# Reading a nanobody's interface with dihydrodipicolinate reductase

Target, dihydrodipicolinate reductase from Aliiroseovarius (possibly one domain): MGRIAVLLATIMLGNAQNAQAGDAFLPMRGDEIRAALTDARVVYSGKDQGRWQLFHADGRTLYVAGAESWGRWFVKEDQYCSSWPPASHVDCYDMLRAGDRVRFVGARGTIYEGGIK

Starting nanobody: QVQLQESGGGLVQPGGSLRLSCAASGFTFSDSNMYWVRQAPEKGLEWVSTIIVELNETYYKDSVKGRFTVSRDNAKNTLYLQMNSLKPEDAAQYYCAKDKSSESIGPFFDPSYIYRGQGTQVTVSS

Computed backbone of the complex, before any changes:
């Protein structure tokens, strides 16, 4: 099921040299999410400009929005998930990628986009 | 609907122990992260302990580390807080609680986004 959706979303080839605006965002599978985020940094843009986040292989994550906040991240099926103790809730997001850009999409449609390195 | 009912509070001497229980219904307990908060008279809610199921991790406020243990029994849909070496400053109404999703990407806490029960009173006196 997820593999068929990934195949249907591979039309971005026309922009292969350029990871800028206009590249098609393709859904990421759970293994792709782990590979992309492990030891990576995301610098958020748009409504979240000035914020950034580090992701460690051991499941720790640092979110910086003026103040620094440590939490946990993991992959569940084909979604990125995080938690921020002492809060108990866990939120999970679909992820999409176009070159060095990633999007996190919440269940209610909220989008967080940034550059990933 | 989410329903939480705390029990097991009481009067105990300093250094004593109590075990609080939180009976849960109206949601899938085995998949749910939960926490304990407490409130002393004329004070705000204070976080005590959190259990995160997906990570198999527990977290504690510094002042209770080594003395309190959160645990759960999925067969009984019950969350527990074992409280040892109780101190007068631990006296409070204790609530089990569950957060609603925030979709914030980063940390978020808003008391209006929690479910909790009516609480159970813990009194510590010599």
């Amino acid at each position: 099921m997820g593999r068929i959706a990934v195949l249907l979303a591979t039309i971005m080839l026309g922009n292969a040299q350029n990871a800028q605006a206009g590249d098609a965002f393709l859904p990421m599978r759970g293994d792709e999410i782990r590979a992309a985020l492990t030891d990576a940094r995301v610098v958020y843009s748009g409504k979240d400009q000035g914020r950034w986040q580090l992701f460690h292989a051991d499941g720790r994550t640092l979110y910086v929005a003026g103040a620094e906040s440590w939490g946990r991240w993991f992959v569940k099926e084909d979604q990125y998930c995080s938690s921020w103790p002492p809060a108990s809730h866990v939120d999970c997001y679909d992820m999409l990628r176009a070159g060095d850009r990633v999007r996190f999409v919440g269940a209610r449609g909220t989008i967080y986009e940034g550059g990933i390195k | 609907q989410v329903q939480l009912q705390e029990s097991g509070g009481g009067l105990v001497q300093p250094g004593g122990s109590l075990r609080l229980s939180c009976a849960a219904s109206g949601f899938t307990f085995s998949d749910s992260n939960m926490y304990w908060v407490r409130q002393a008279p004329e004070k705000g809610l204070e976080w005590v302990s959190t259990i995160i199921v997906e990570l198999n991790e527990t977290y504690y406020k510094d002042s209770v580390k080594g003395r309190f243990t959160v645990s759960r029994d999925n067969a009984k849909n019950t969350l527990y807080l074992q409280m040892n070496s109780l101190k007068p400053e631990d006296a409070a109404q204790y609530y089990c609680a569950k957060d609603k999703s925030s979709e914030s990407i980063g940390p978020f806490f808003d008391p209006s986004y929690i479910y909790r029960g009516q609480g159970t009173q813990v009194t510590v006196s010599s």

The target's site combines strands carrying aromatic residues such as Tyr44, Tyr63 and Tyr93 with two loops, one spanning Trp84 to Val90 and one holding Ala107 and Arg108. Numbering is sequential along each chain, not by an antibody scheme.

All structures and changes in binding here are computed, not measured. Each step edits the running best binder and is compared with it.

## CDR3 and the CDR2 flank

Step 1. Would the Asp99Glu, Ser101Glu and Ser102Thr variant hurt the binder's predicted grip? The starting design has no reliable placement on the target, so these CDR3 residues have no known contacts.

Result: No, it is predicted to improve it, and becomes the running best. Glu99 hydrogen-bonds to target Ser88 and His89, Glu101 forms a salt bridge with target Arg108, and Thr102 grazes the surface. The glutamates' reach may help, though no edit is tested alone.

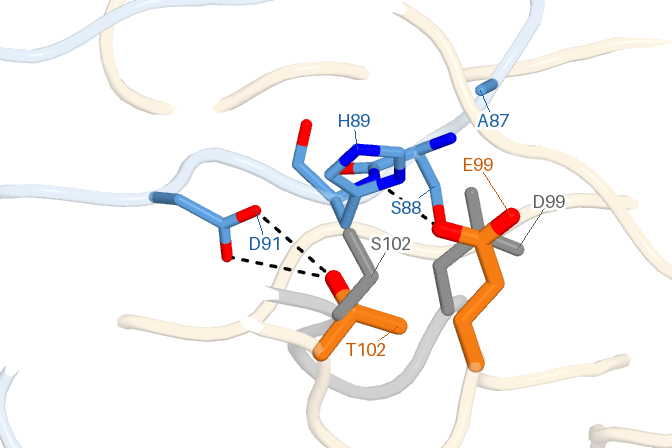
Asp99Glu and Ser102Thr near target Ser88, His89 and Asp91, with old side chains gray, new ones orange and target residues blue. Throughout, dashed lines are the polar contacts of just the one model drawn; the discussion ignores those that don't recur across predictions.

Step 2. True or false: Tyr59Ser with Ser104Thr would favor binding. In CDR2, Tyr59 rests on target Pro85; in CDR3, Ser104's backbone hydrogen-bonds to target Asp91 and Tyr93.

Result: False; predicted binding falls, and the binder's position becomes uncertain. Removing the ring probably costs packing, and branched threonine may strain the backbone.

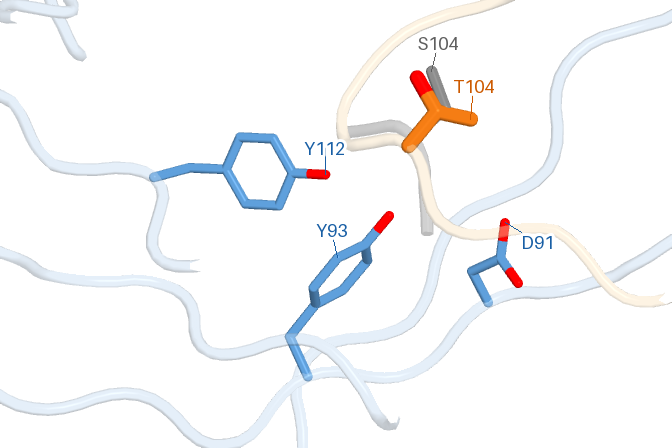
Ser104Thr beside target Asp91, Tyr93 and Tyr112.

Step 3. Is Leu55Arg with Gly106Lys worth pursuing? Leu55 in CDR2 lies against target Arg72 and Phe74, while Gly106 in CDR3 skims target Tyr63, Trp84 and His89.

Result: No, it is predicted to bind far worse, with no dependable placement. The new arginine may repel target Arg72, and lysine may not fit where glycine does.

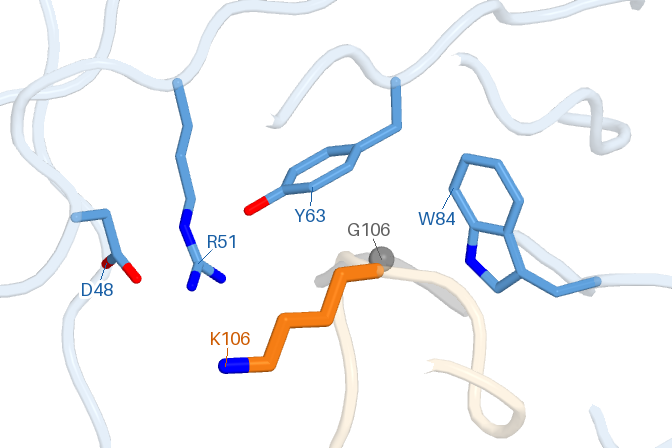
Gly106Lys with target Asp48, Arg51, Tyr63 and Trp84.

## The middle of CDR3

Step 4. What do Thr102Asn and Ser104Ala do to binding? Thr102 brushes target His89 and Asp91, near Ser104's backbone bonds.

Result: They weaken predicted binding, and no clear arrangement emerges. Alanine can make the same backbone bonds, so the old contacts offer little explanation.

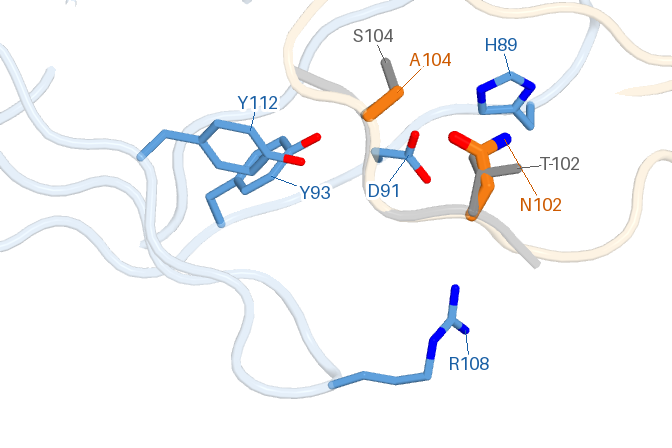
Ser104Ala and Thr102Asn near target His89, Asp91 and Tyr93.

Step 5. Would Thr102Ala with Ile105Asn hurt the binder's grip? Thr102 makes only light contact, but Ile105 nestles in the target's aromatic patch: Tyr44, Tyr63, Tyr93, Phe104 and Tyr112.

Result: Yes, modelled binding weakens greatly, leaving no trustworthy contacts. A polar amide probably suits these rings poorly, since it must shed water to enter.

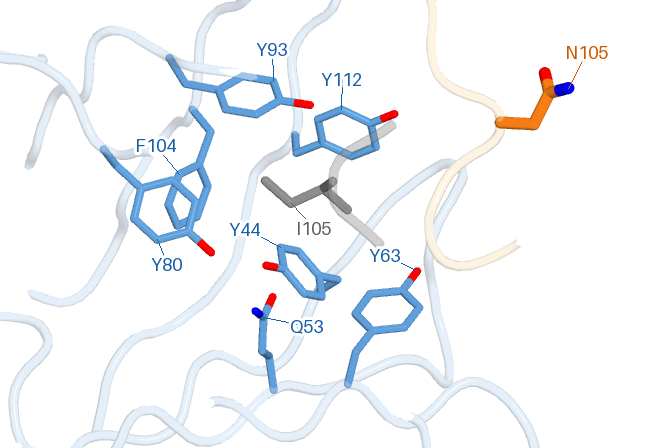
Ile105Asn, overlaid on the earlier design's pose, among target Tyr44, Tyr63, Tyr93 and Phe104.

Step 6. True or false: Ile105Leu with Pro107Met would favor binding. Ile105 occupies the aromatic patch, and Pro107 meets target Tyr63, Ser69 and Trp84.

Result: False; the pair is expected to disfavor binding, and its placement is unclear. Both replacements are nonpolar, suggesting that shape or proline's stiffness also matters.

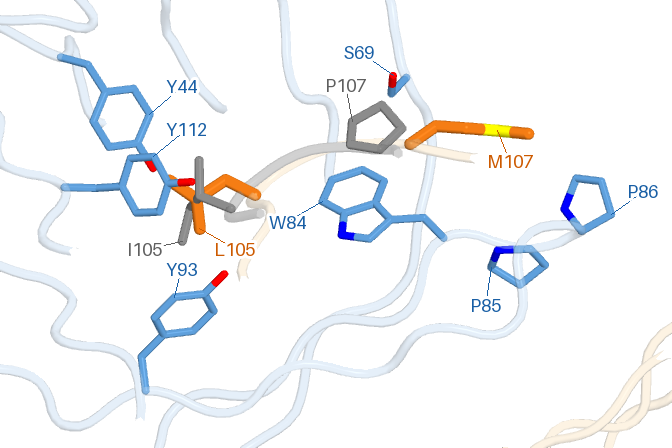
Ile105Leu and Pro107Met with target Tyr44, Ser69, Trp84 and Tyr93.

Step 7. Is Glu99Asp with Ser104Gly worth pursuing? Glu99 hydrogen-bonds to target Ser88 and His89, and Ser104's backbone to target Asp91 and Tyr93.

Result: No, computed binding is worse and the complex is poorly defined. Aspartate, one carbon shorter, may fall short of its partners, while glycine may loosen CDR3.

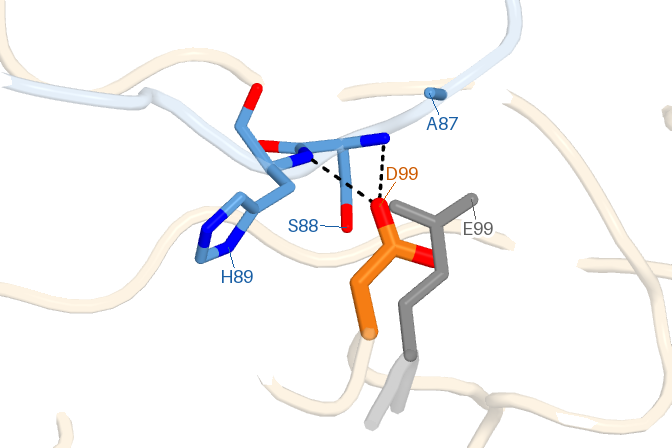
Glu99Asp beside target Ala87, Ser88 and His89.

## Around the target's Arg108 loop

Step 8. What do Glu103Leu and Ser104Trp do to binding? Glu103 in CDR3 hydrogen-bonds to the backbone of target Ala107, Arg108 and Thr110; Ser104 lies along target Asp91 and Tyr93.

Result: They sharply weaken predicted binding, with no reliable fit. Leucine's side chain cannot accept hydrogen bonds, and tryptophan may crowd the target's strand.

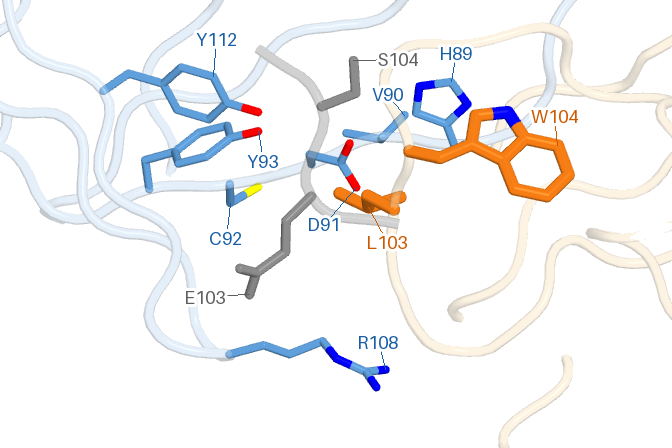
Glu103Leu and Ser104Trp, overlaid on the earlier design's pose, near target Asp91, Tyr93 and Arg108.

Step 9. Would Ile52Phe with Glu103Ile hurt the binder's grip? Ile52 in CDR2 touches target Pro85, and Glu103 holds the target's Arg108 loop.

Result: Yes, binding is predicted to weaken, and the new contacts are uncertain. Lost hydrogen bonds, the bulkier phenylalanine or both could be responsible.

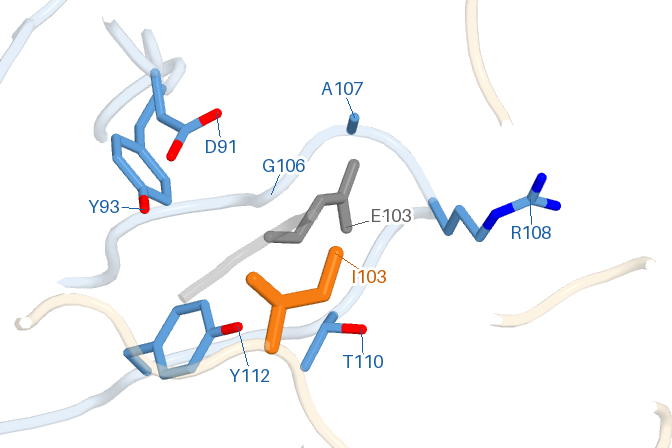
Glu103Ile with target Ala107, Arg108 and Thr110.

Step 10. True or false: Asn33Gln, Glu103Gln and Phe108Ser would favor binding. Asn33 in CDR1 hydrogen-bonds to target Ser88, Glu103 to the target's Arg108 loop, and the backbone of Phe108 in CDR3 to target His89.

Result: False; they disfavor binding in the prediction, which gives no firm placement. Even conservative edits change length or charge, possibly disturbing these bonds, but their effects cannot be separated from losing the ring.

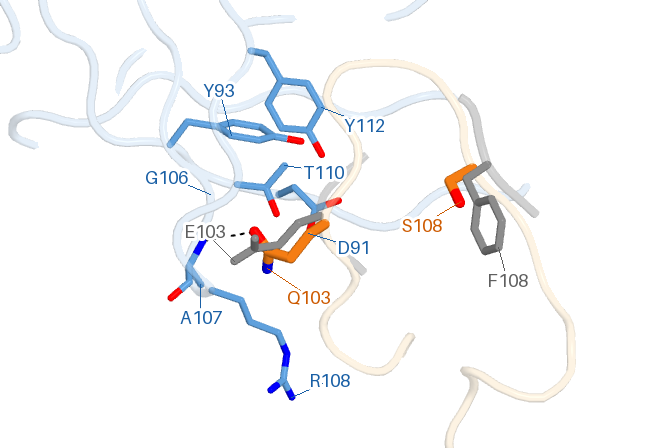
Glu103Gln and Phe108Ser, shown with target Asp91, Arg108 and Thr110.

## The aromatic patch and the target's Pro85 loop

Step 11. Is the Glu103Asp, Ile105Phe and Phe108Ser variant worth pursuing? The old residues contact the target's Arg108 loop, aromatic patch and His89, respectively.

Result: No, it is expected to bind worse, and its position is unresolved. Shortening the acid or removing binder Phe108's ring may hurt, but no single edit can be blamed.

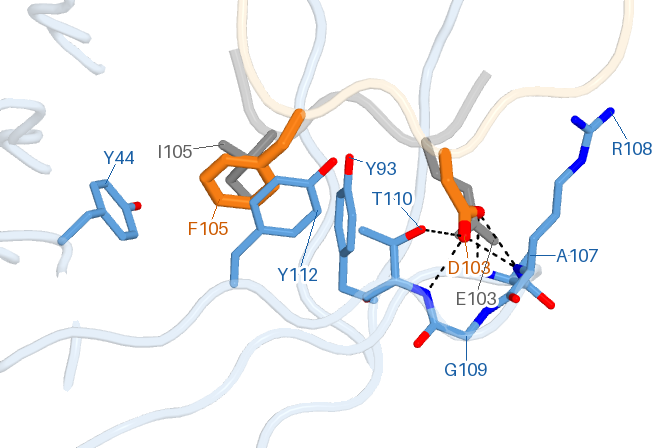
Glu103Asp and Ile105Phe near target Tyr44, Tyr93, Arg108 and Tyr112.

Step 12. What do Tyr35Val and Ile105Phe do to binding? In the running best, still that of step 1, Tyr35 in CDR1 presses on target Ser88 and Ile105 sits in the aromatic patch.

Result: They greatly strengthen predicted binding, and both are kept. Phe105 contacts the same rings, while Val35 only grazes target Pro86 and Ser88. Binder Ile52 shifts from target Pro85 to Ser88, and binder Glu103 leaves target Arg108 for the like-charged Asp91.

Phenylalanine may fill the patch better, and valine may give the target's loop room. Ile105Phe also appears in step 11, so the accompanying edits evidently matter.

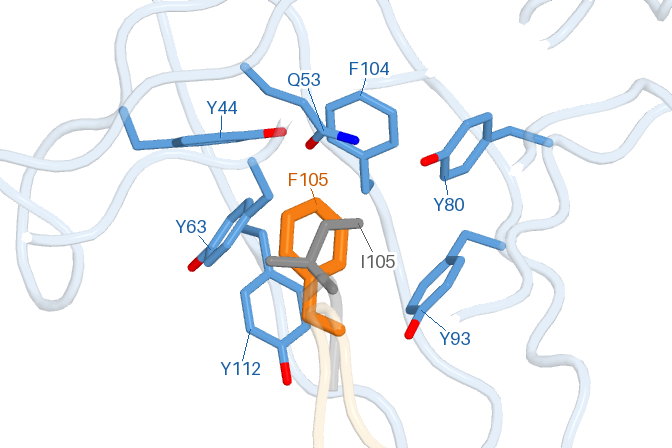
Ile105Phe among target Tyr44, Tyr63, Tyr93, Phe104 and Tyr112.

Step 13. Would Val35Tyr with Phe109Leu hurt the binder's grip? Val35 lightly touches target Pro86 and Ser88, and Phe109 in CDR3 covers target Pro86 and Ala87.

Result: Yes, modelled binding drops steeply, and the binder no longer settles reliably. Restored tyrosine may crowd the loop, or leucine may cover it less well.

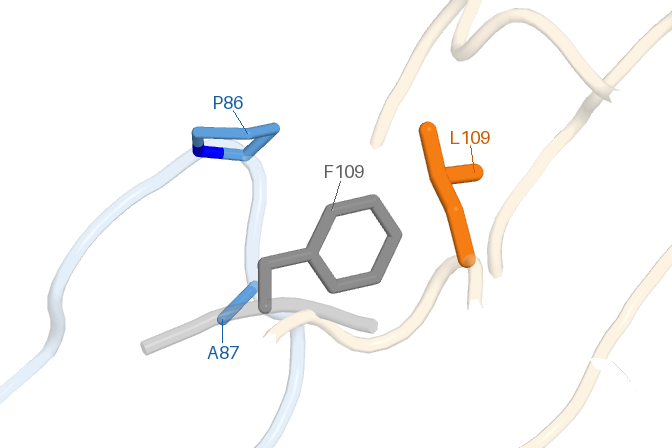
Phe109Leu, overlaid on the earlier design's pose, beside target Pro86 and Ala87.

Step 14. True or false: Glu57Asp, Tyr59Phe and Phe109His would favor binding. Glu57 in CDR2 forms a salt bridge with target Arg72, Tyr59 meets target Pro85, and Phe109 covers target Pro86 and Ala87.

Result: False; predicted binding is far worse. Those contacts all survive, and Phe59 also reaches target Arg72, though binder Ile52 and Glu99 lose packing against target Ser88. Histidine's polarity may contribute, but the contacts hardly explain so large a drop.

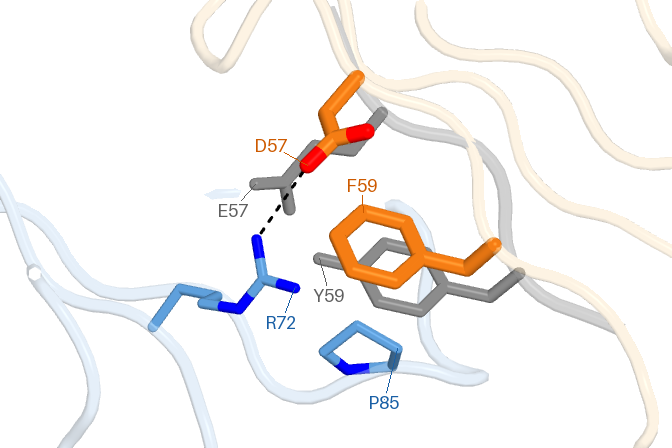
Tyr59Phe and Glu57Asp beside target Arg72 and Pro85.

Step 15. Is the Met34Thr, Leu55Phe and Pro107Met variant worth pursuing? Met34 in CDR1 brushes target Ser88, Leu55 leans on target Arg72 and Phe74, and Pro107 fits against target Tyr63, Ser69 and Trp84.

Result: No, it is computed to bind worse. Thr34 and Phe55 keep the same partners. Met107 gains a backbone hydrogen bond to target Ser69 and touches target Pro86, but leaves the two rings. Among other shifts, binder Glu99 loses a hydrogen bond to target His89. Losing proline's snug fit is a plausible cause.

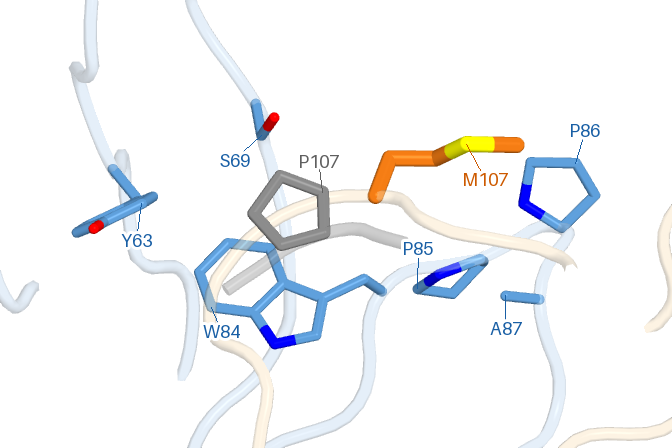
Pro107Met with target Tyr63, Ser69, Trp84 and Pro86.

Step 16. What do Val35Leu and Tyr59Trp do to binding? Val35 just reaches target Pro86 and Ser88, and Tyr59 rests on target Pro85.

Result: They strengthen predicted binding, and both are kept. Leu35 sits against target Ser88, and Trp59 against target Pro85. Leucine may fill a gap without tyrosine's bulk, while tryptophan offers proline a broader aromatic face.

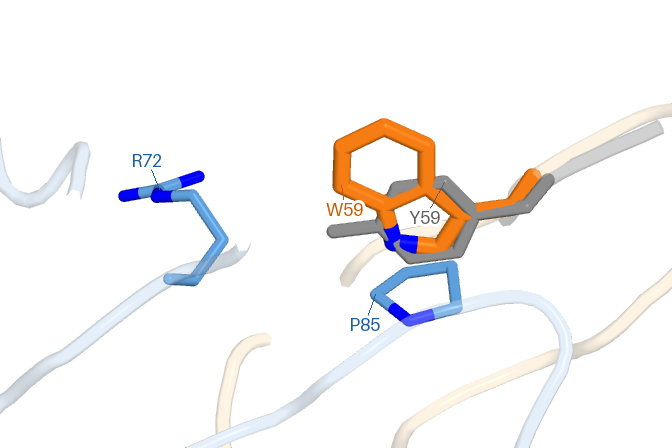
Tyr59Trp beside target Arg72 and Pro85.

## The whole interface

The overall best design comes from step 16 and carries Tyr35Leu, Tyr59Trp, Asp99Glu, Ser101Glu, Ser102Thr and Ile105Phe relative to the start. It is predicted to bind far better, with a confidently modelled interface.

Its sequence: QVQLQESGGGLVQPGGSLRLSCAASGFTFSDSNMLWVRQAPEKGLEWVSTIIVELNETWYKDSVKGRFTVSRDNAKNTLYLQMNSLKPEDAAQYYCAKEKETESFGPFFDPSYIYRGQGTQVTVSS

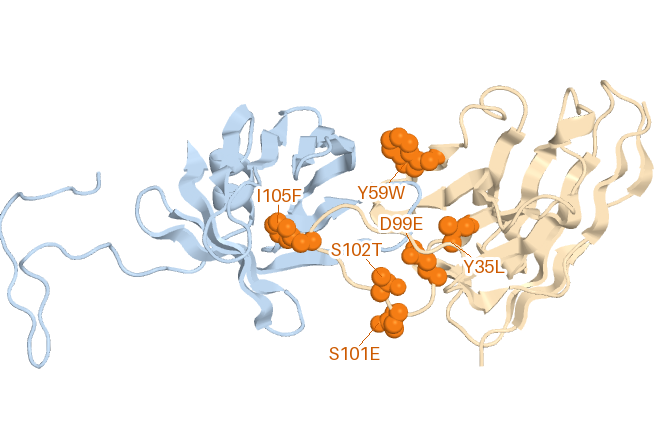
The whole final complex, target pale blue and binder pale orange, with side chains that differ from the start as orange spheres.

The predictions favor a binder that covers the target's aromatic residues with nonpolar side chains: phenylalanine at binder position 105 and proline at 107. Around target Pro85 to Ser88, they favor aromatic rings at binder positions 59 and 109 and a medium-sized aliphatic residue at 35.

Polar contacts surround this packing. Binder Glu99 and Asn33 hydrogen-bond to the same loop, a small Ser104 pairs with the target's strand, and Glu103 reaches the backbone of target Ala107. Binder Glu57 and Leu55 meet target Arg72. Binder Glu101's early salt bridge is absent from the final interface.

The predictions disfavor variants with positive charge at binder position 55 or 106, a polar residue at 105, or replacements for Glu103, Ser104, Pro107 or Phe109. Because every step combines edits, each preference remains an inference.